# Fitting a minibinder to a bacterial phosphoglycerate kinase

How does a small protein cover a scatter of aromatic rings while satisfying the charges and backbone groups between them? That was the problem posed by this site on a bacterial phosphoglycerate kinase. Burying a ring is generally favorable, but a polar group taken away from water needs a new partner.

The target sequence was: MGLDMYACTLREPPAAPVDFEVEEATELHYWRKHPNLHGWMEQLYRQKGGNDAKFNCANLQLTADDLDRLETAIRNRTLPPTDGFFFGLSDGSEVTDDLAFVAKARAALAAGLAVFYTPWW

The starting binder, 63 residues long, was: DFFRRDGHYLSRAEYEDVVRRFRKARRRYNEHRGRMSAWERDRYERAFANFREFMAFVAAAQQ

Computed backbone of the complex, before any changes:
């Protein structure tokens, strides 16, 4: 029970920055119950015009510029404090894992893949 | 009445929405699973496991 968080790669870019359909992808990274990261992703989702009221089982493309902003937020400890019944708690121990994700996502983009985030809760 | 977990509160409307979303997901899975990729099926199966855990929690809380 609770927030599962996936980052995945696609061989071709999605048709839109948000709310695109995905039939097959490769998992790049997984988090469980990291609400402050999820909150950052939801802010980005809304900025890109995301339409799912809950931001649940919806898809968000991450660009190189998005990853630069994310890395800054991680390093500066400015991920938005976020909570929810299903979300658990971010306790600050996640920084190394979050930065490992950013590195993997940049490598995937450099290899010509697209990267997206999708929360399932 | 409503449910509490970890200092958070789940309203009856929120509970009913979780159940409704699960029923939709189960129907889509049953109708399309033969055409789903392994990746897509895995997402649904993890979601179903989370829902079963949630319902077990609800059942225990009502005793």
């Amino acid at each position: 029970m609770g927030l599962d968080m996936y980052a995945c790669t696609l061989r071709e870019p999605p048709a839109a920055p948000v709310d695109f359909e995905v039939e097959e992808a490769t998992e790049l990274h997984y988090w469980r119950k990291h609400p402050n990261l999820h909150g950052w992703m939801e802010q980005l989702y809304r900025q890109k015009g995301g339409n799912d009221a809950k931001f649940n089982c919806a898809n968000l493309q991450l660009t190189a510029d998005d990853l630069d902003r994310l890395e800054t937020a991680i390093r500066n400890r400015t991920l938005p404090p976020t909570d929810g019944f299903f979300f658990g708690l971010s306790d600050g121990s996640e920084v190394t894992d979050d930065l490992a994700f950013v590195a993997k996502a940049r490598a995937a983009l450099a290899a010509g893949l697209a990267v997206f985030y999708t929360p399932w809760w | 009445d409503f449910f509490r977990r970890d200092g958070h509160y789940l309203s009856r409307a929120e509970y009913e929405d979780v159940v409704r979303r699960f029923r939709k997901a189960r129907r889509r899975y049953n109708e399309h699973r033969g055409r789903m990729s392994a990746w897509e099926r895995d997402r649904y199966e993890r979601a179903f496991a989370n829902f079963r855990e949630f319902m077990a929690f609800v059942a225990a809380a009502q005793q």

Every structure and every effect on binding described here was predicted by a model, and none was measured at the bench. All substitutions were in the binder, and each trial was built on and compared with the current lead, the best design up to that point.

## Trial 1: Position 47

The first substitution was A to W at position 47, in the second helix, where alanine rested against the target's W120. Predicted binding was far stronger, and this design became the current lead.

The tryptophan reached the target's C57, W120 and W121 and hydrogen-bonded to the backbone of W121. Its indole ring probably filled space that a methyl group had left empty, while also supplying a polar anchor.

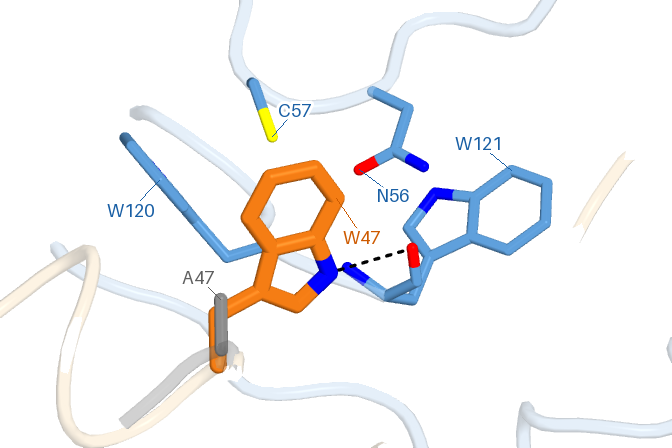
A to W at position 47 beside target N56, C57, W120 and W121, with the old side chain gray, the new one orange and target residues blue. Dashes in these pictures mark polar contacts in a single prediction; the text follows the consensus of the predictions, so the two can differ.

## Trial 2: Positions 8 and 9

The second strand received H to N at position 8 and Y to T at position 9. The histidine had lain against target D83, G84 and F85, while the tyrosine only grazed F85. The design ranked better, and both substitutions were kept.

N8 hydrogen-bonded to the backbone of target G84, and T9 remained peripheral. That bond was a plausible reason, although the two substitutions were not separated.

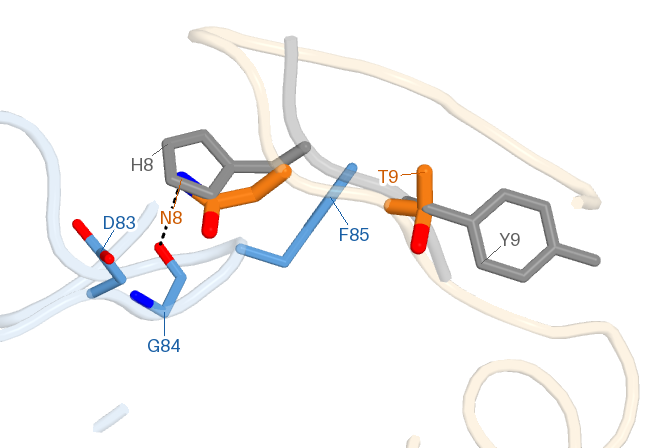
H to N at position 8 and Y to T at position 9, with target D83, G84 and F85.

## Trial 3: Positions 3 and 53

Next came F to Y at position 3, in the first strand, and E to M at position 53, in the second helix. The phenylalanine had touched target F85, and the glutamate had brushed target M1 and R32. The predicted loss was large, and the pair was dropped.

Y3 still met F85, but M53 found no stable partner, and binder N8 and W39 lost some packing. These changes did not clearly explain so large an effect.

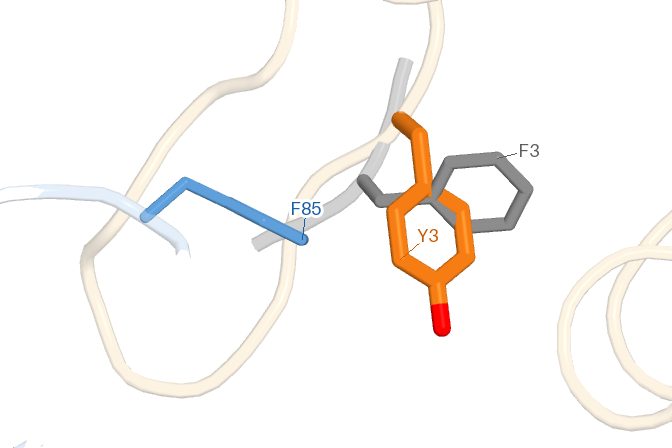
F to Y at position 3, with target F85.

## Trial 4: Positions 5 and 10

This trial paired R to Q at position 5 with L to I at position 10, one in each strand. The arginine had touched target F85 near the similarly charged K33, and the leucine had met target F85 and F86. The result was a poorer predicted binder, so the current lead stood.

Both new residues kept those aromatic contacts, and the like-charge pairing disappeared, leaving no obvious cause.

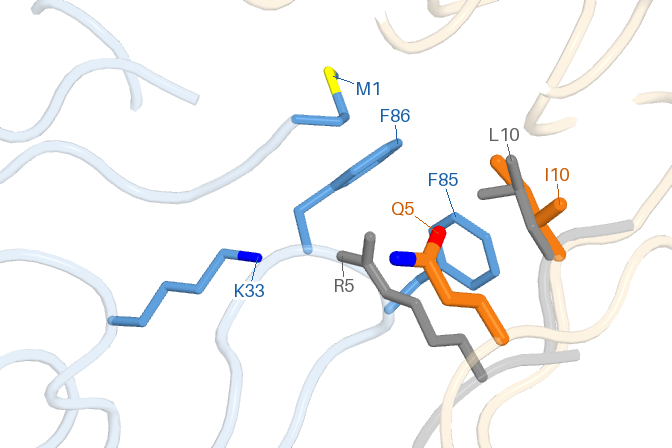
R to Q at position 5 and L to I at position 10, with target M1, K33, F85 and F86.

## Trial 5: Positions 3 and 5

The first strand received F to L at position 3 and R to N at position 5, both replacing residues that touched target F85. By the model, this design was more likely to bind, and it became the current lead.

Both still touched F85, and N5 hydrogen-bonded to its backbone without placing a positive charge near target K33. That may have helped, though L3 could have contributed too.

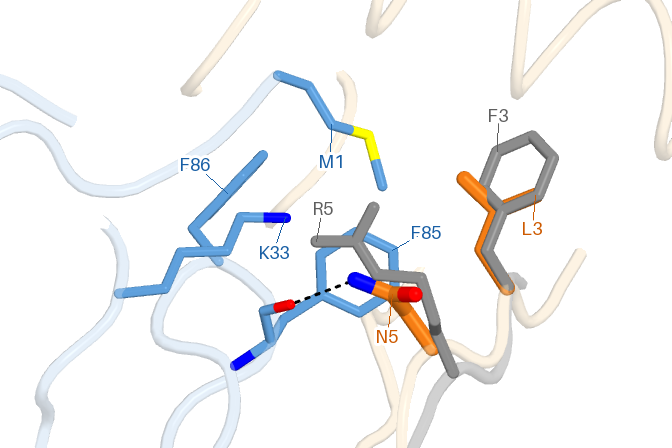
R to N at position 5 and F to L at position 3, with target M1, K33, F85 and F86.

## Trial 6: Positions 8 and 47

Here the substitutions were N to H at position 8 and W to A at position 47. The asparagine had bonded to target G84, and the tryptophan had spanned target C57, W120 and W121. The design ranked far worse and was set aside.

Both positions lost their hydrogen bonds to the target backbone, and A47 reached only W120. Given trial 1, removing the indole probably accounted for much of the loss.

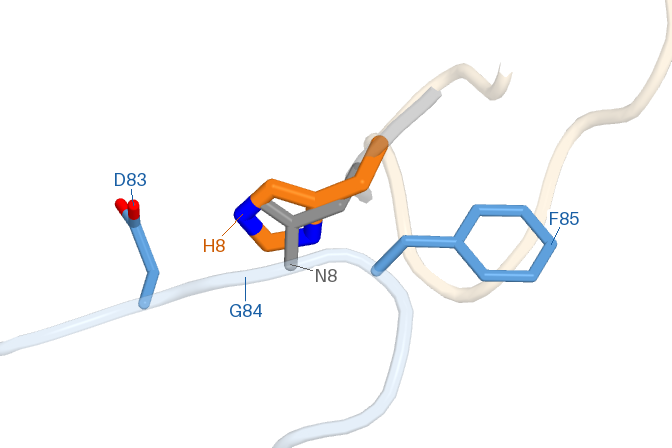
N to H at position 8, with target D83, G84 and F85.

## Trial 7: Positions 1 and 2

At the binder's amino terminus came D to M at position 1 and F to Y at position 2, where neither residue had consistently touched the target. Predicted binding was about the same, and the current lead stayed.

The replacements made no lasting contact either, which likely explained the indifference.

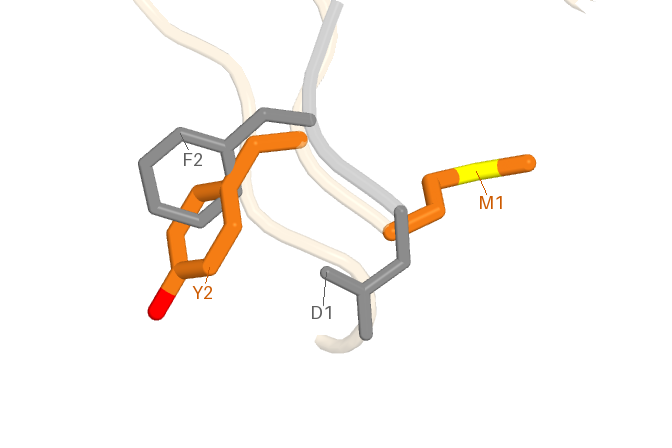
D to M at position 1 and F to Y at position 2, with no target residue near enough to draw.

## Trial 8: Position 5

A single substitution, N to D at position 5, replaced the amide that bonded to the backbone of target F85. Predicted binding was weaker, so asparagine stayed.

D5 still touched F85 but lost the bond, and binder F57 lost contact with F85. Aspartate resembles asparagine in shape but cannot donate a side-chain hydrogen bond, suggesting that a donor mattered here, though the new charge may also have hurt.

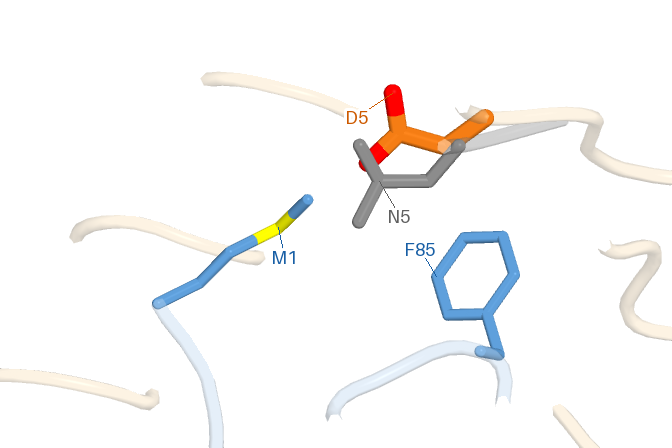
N to D at position 5, with target M1 and F85.

## Trial 9: Positions 17 and 47

D to W at position 17, in the first helix, accompanied W to M at position 47. The aspartate had skimmed target K54, while W47 had engaged target C57, W120 and W121. This was a far poorer predicted binder and was discarded.

W17 lay against K54 and W121, but M47 retained only W120. A tryptophan elsewhere apparently could not make up for the one at 47.

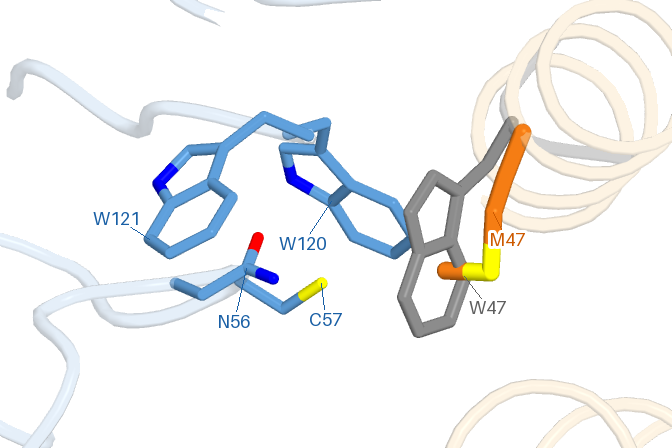
W to M at position 47, with target N56, C57, W120 and W121.

## Trial 10: Positions 8 and 39

N to H at position 8 was combined with W to F at position 39, in the second helix. N8 had bonded to target G84, and W39 had nestled among target C8, V22, E24, A25 and F116. A large predicted loss followed, and neither was kept.

H8 lacked the backbone bond, and the smaller F39 no longer reached F116. Either could have contributed.

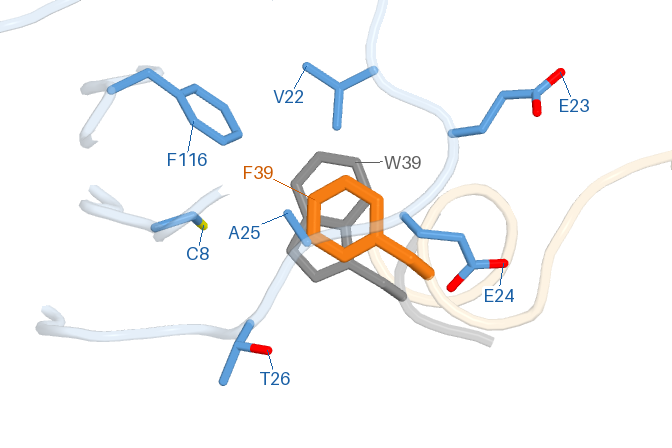
W to F at position 39, with target C8, V22 through T26, and F116.

## Trial 11: Positions 39 and 47

W to F at position 39 came with W to A at position 47, changing the rings that met the target patches around F116 and W121, respectively. The design was far less likely to bind, by the model, and the current lead held.

F39 lost target E24 and F116, while A47 lost C57 and W121. The helix had probably loosened at both patches.

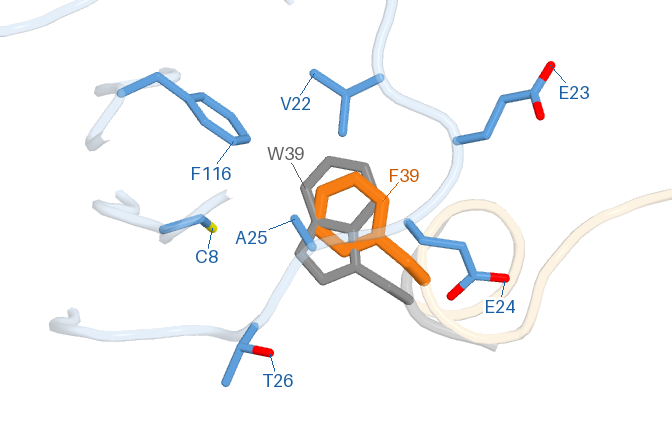
W to F at position 39, beside target C8, V22 through T26, and F116.

## Trial 12: Positions 8 and 57

This trial made N to H at position 8 and F to H at position 57. N8 had bonded to target G84, and F57, late in the second helix, had touched target M1 and F85. The design ranked worse and was not carried forward.

H8 lacked the bond, and H57 had no consistent partner. The more polar ring at 57 may have suited those greasy neighbors poorly, but its effect was not isolated.

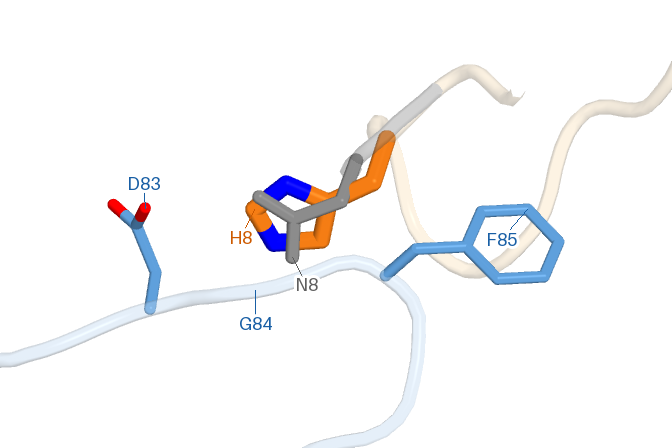
N to H at position 8, beside target D83, G84 and F85.

## Trial 13: Positions 5 and 39

N to R at position 5 joined W to F at position 39. The asparagine had bonded to target F85, and the tryptophan had reached target V22 and F116. Predicted binding was weaker, and both were dropped.

R5 preserved the backbone bond, but F39 now met target Y6, C8 and E27, and binder R43 lost its salt bridge to E27. That rearrangement may have been costly, though the arginine at 5 could not be ruled out.

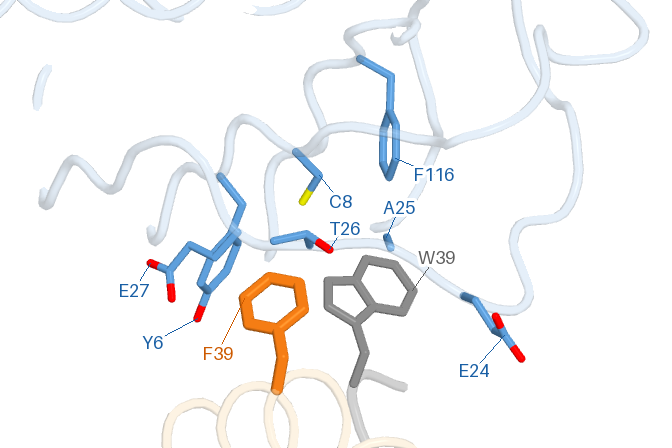
W to F at position 39, with target Y6, C8, E24 through E27, and F116.

## Trial 14: Positions 8 and 50

Next were N to Y at position 8 and N to S at position 50. N8 had bonded to target G84, while N50, in the second helix, had hydrogen-bonded to target D4, R32 and the G2 backbone. The pair brought a predicted loss and was left behind.

Y8 bonded to target D83 instead. S50 bonded to the target's M1 and G2 backbone but missed D4 and R32, perhaps because serine was too short.

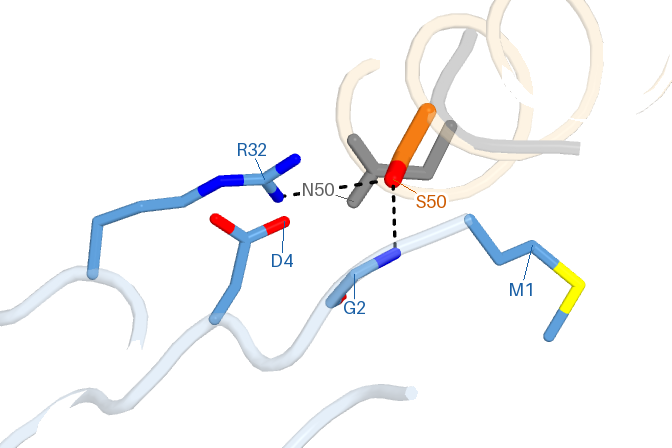
N to S at position 50, with target M1, G2, D4 and R32.

## Trial 15: Positions 10 and 39

L to I at position 10 was paired with W to F at position 39. The leucine had touched target F85 and F86, and the tryptophan had occupied the patch around target V22 and F116. The design ranked worse, leaving the current lead unchanged.

I10 lost F86, F39 shifted toward target Y6 and E27, and binder S37 let go of target E23 and E24. Poorer packing at either position could have been responsible.

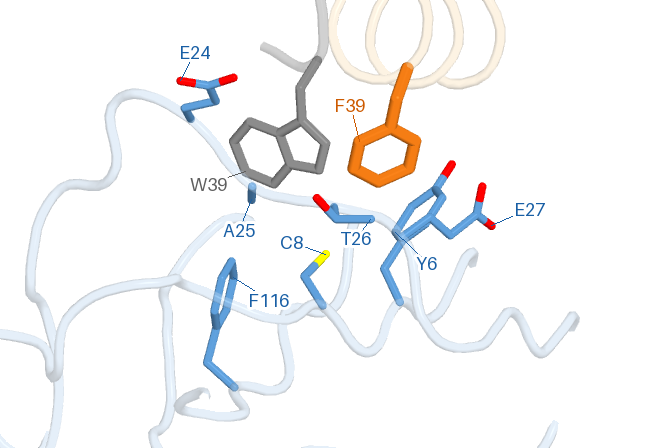
W to F at position 39, beside target Y6, C8, E24 through E27, and F116.

## Trial 16: Positions 8 and 50

N to G at position 8 and N to D at position 50 replaced the amides that had bonded, respectively, to target G84 and to target G2, D4 and R32. By the model, the design was less likely to bind, and it was not kept.

G8 made only glancing contact, although binder G7 gained a backbone bond to G84. D50 formed a salt bridge with R32 but sat near the negative D4, so repulsion may have offset the attraction.

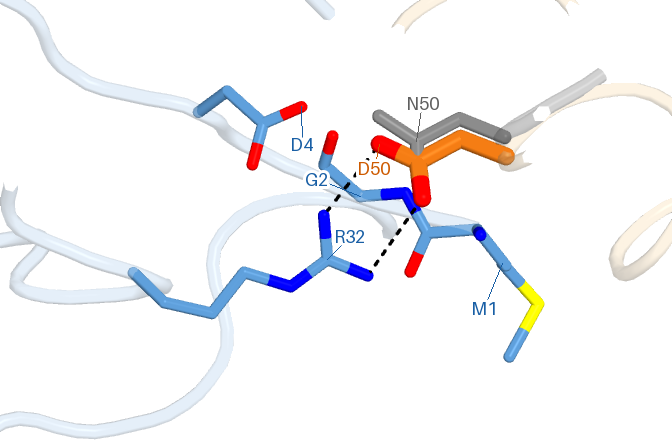
N to D at position 50, with target M1, G2, D4 and R32.

## What the predictions favored

The best design came from trial 5 and ranked far better than the start. It carried L3, N5, N8, T9 and W47.

Its sequence was: DFLRNDGNTLSRAEYEDVVRRFRKARRRYNEHRGRMSAWERDRYERWFANFREFMAFVAAAQQ

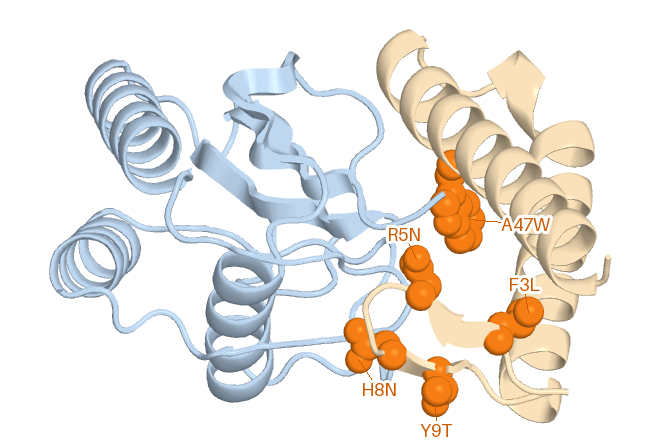
The final complex, with the target pale blue, the binder pale orange and side chains that differ from the start as orange spheres.

The predictions most clearly favored tryptophan at binder position 47, covering target C57, W120 and W121 and bonding to the backbone. They also favored tryptophan at 39, reaching target F116, although phenylalanine was only tried there alongside other substitutions. Hydrophobic binder residues at 3, 10, 18, 54 and 57 covered the patch formed by target M1, F85 and F86.

At the polar contacts, the predictions favored neutral amides: asparagine at 5 and 8 for the target's F85 and G84 backbone, and at 50 between target D4 and R32. Of these, only position 5 was tested alone. The things to avoid appeared to be shrinking either tryptophan, putting a polar ring at 57, and trading those amides for acids or for side chains too short to reach their partners.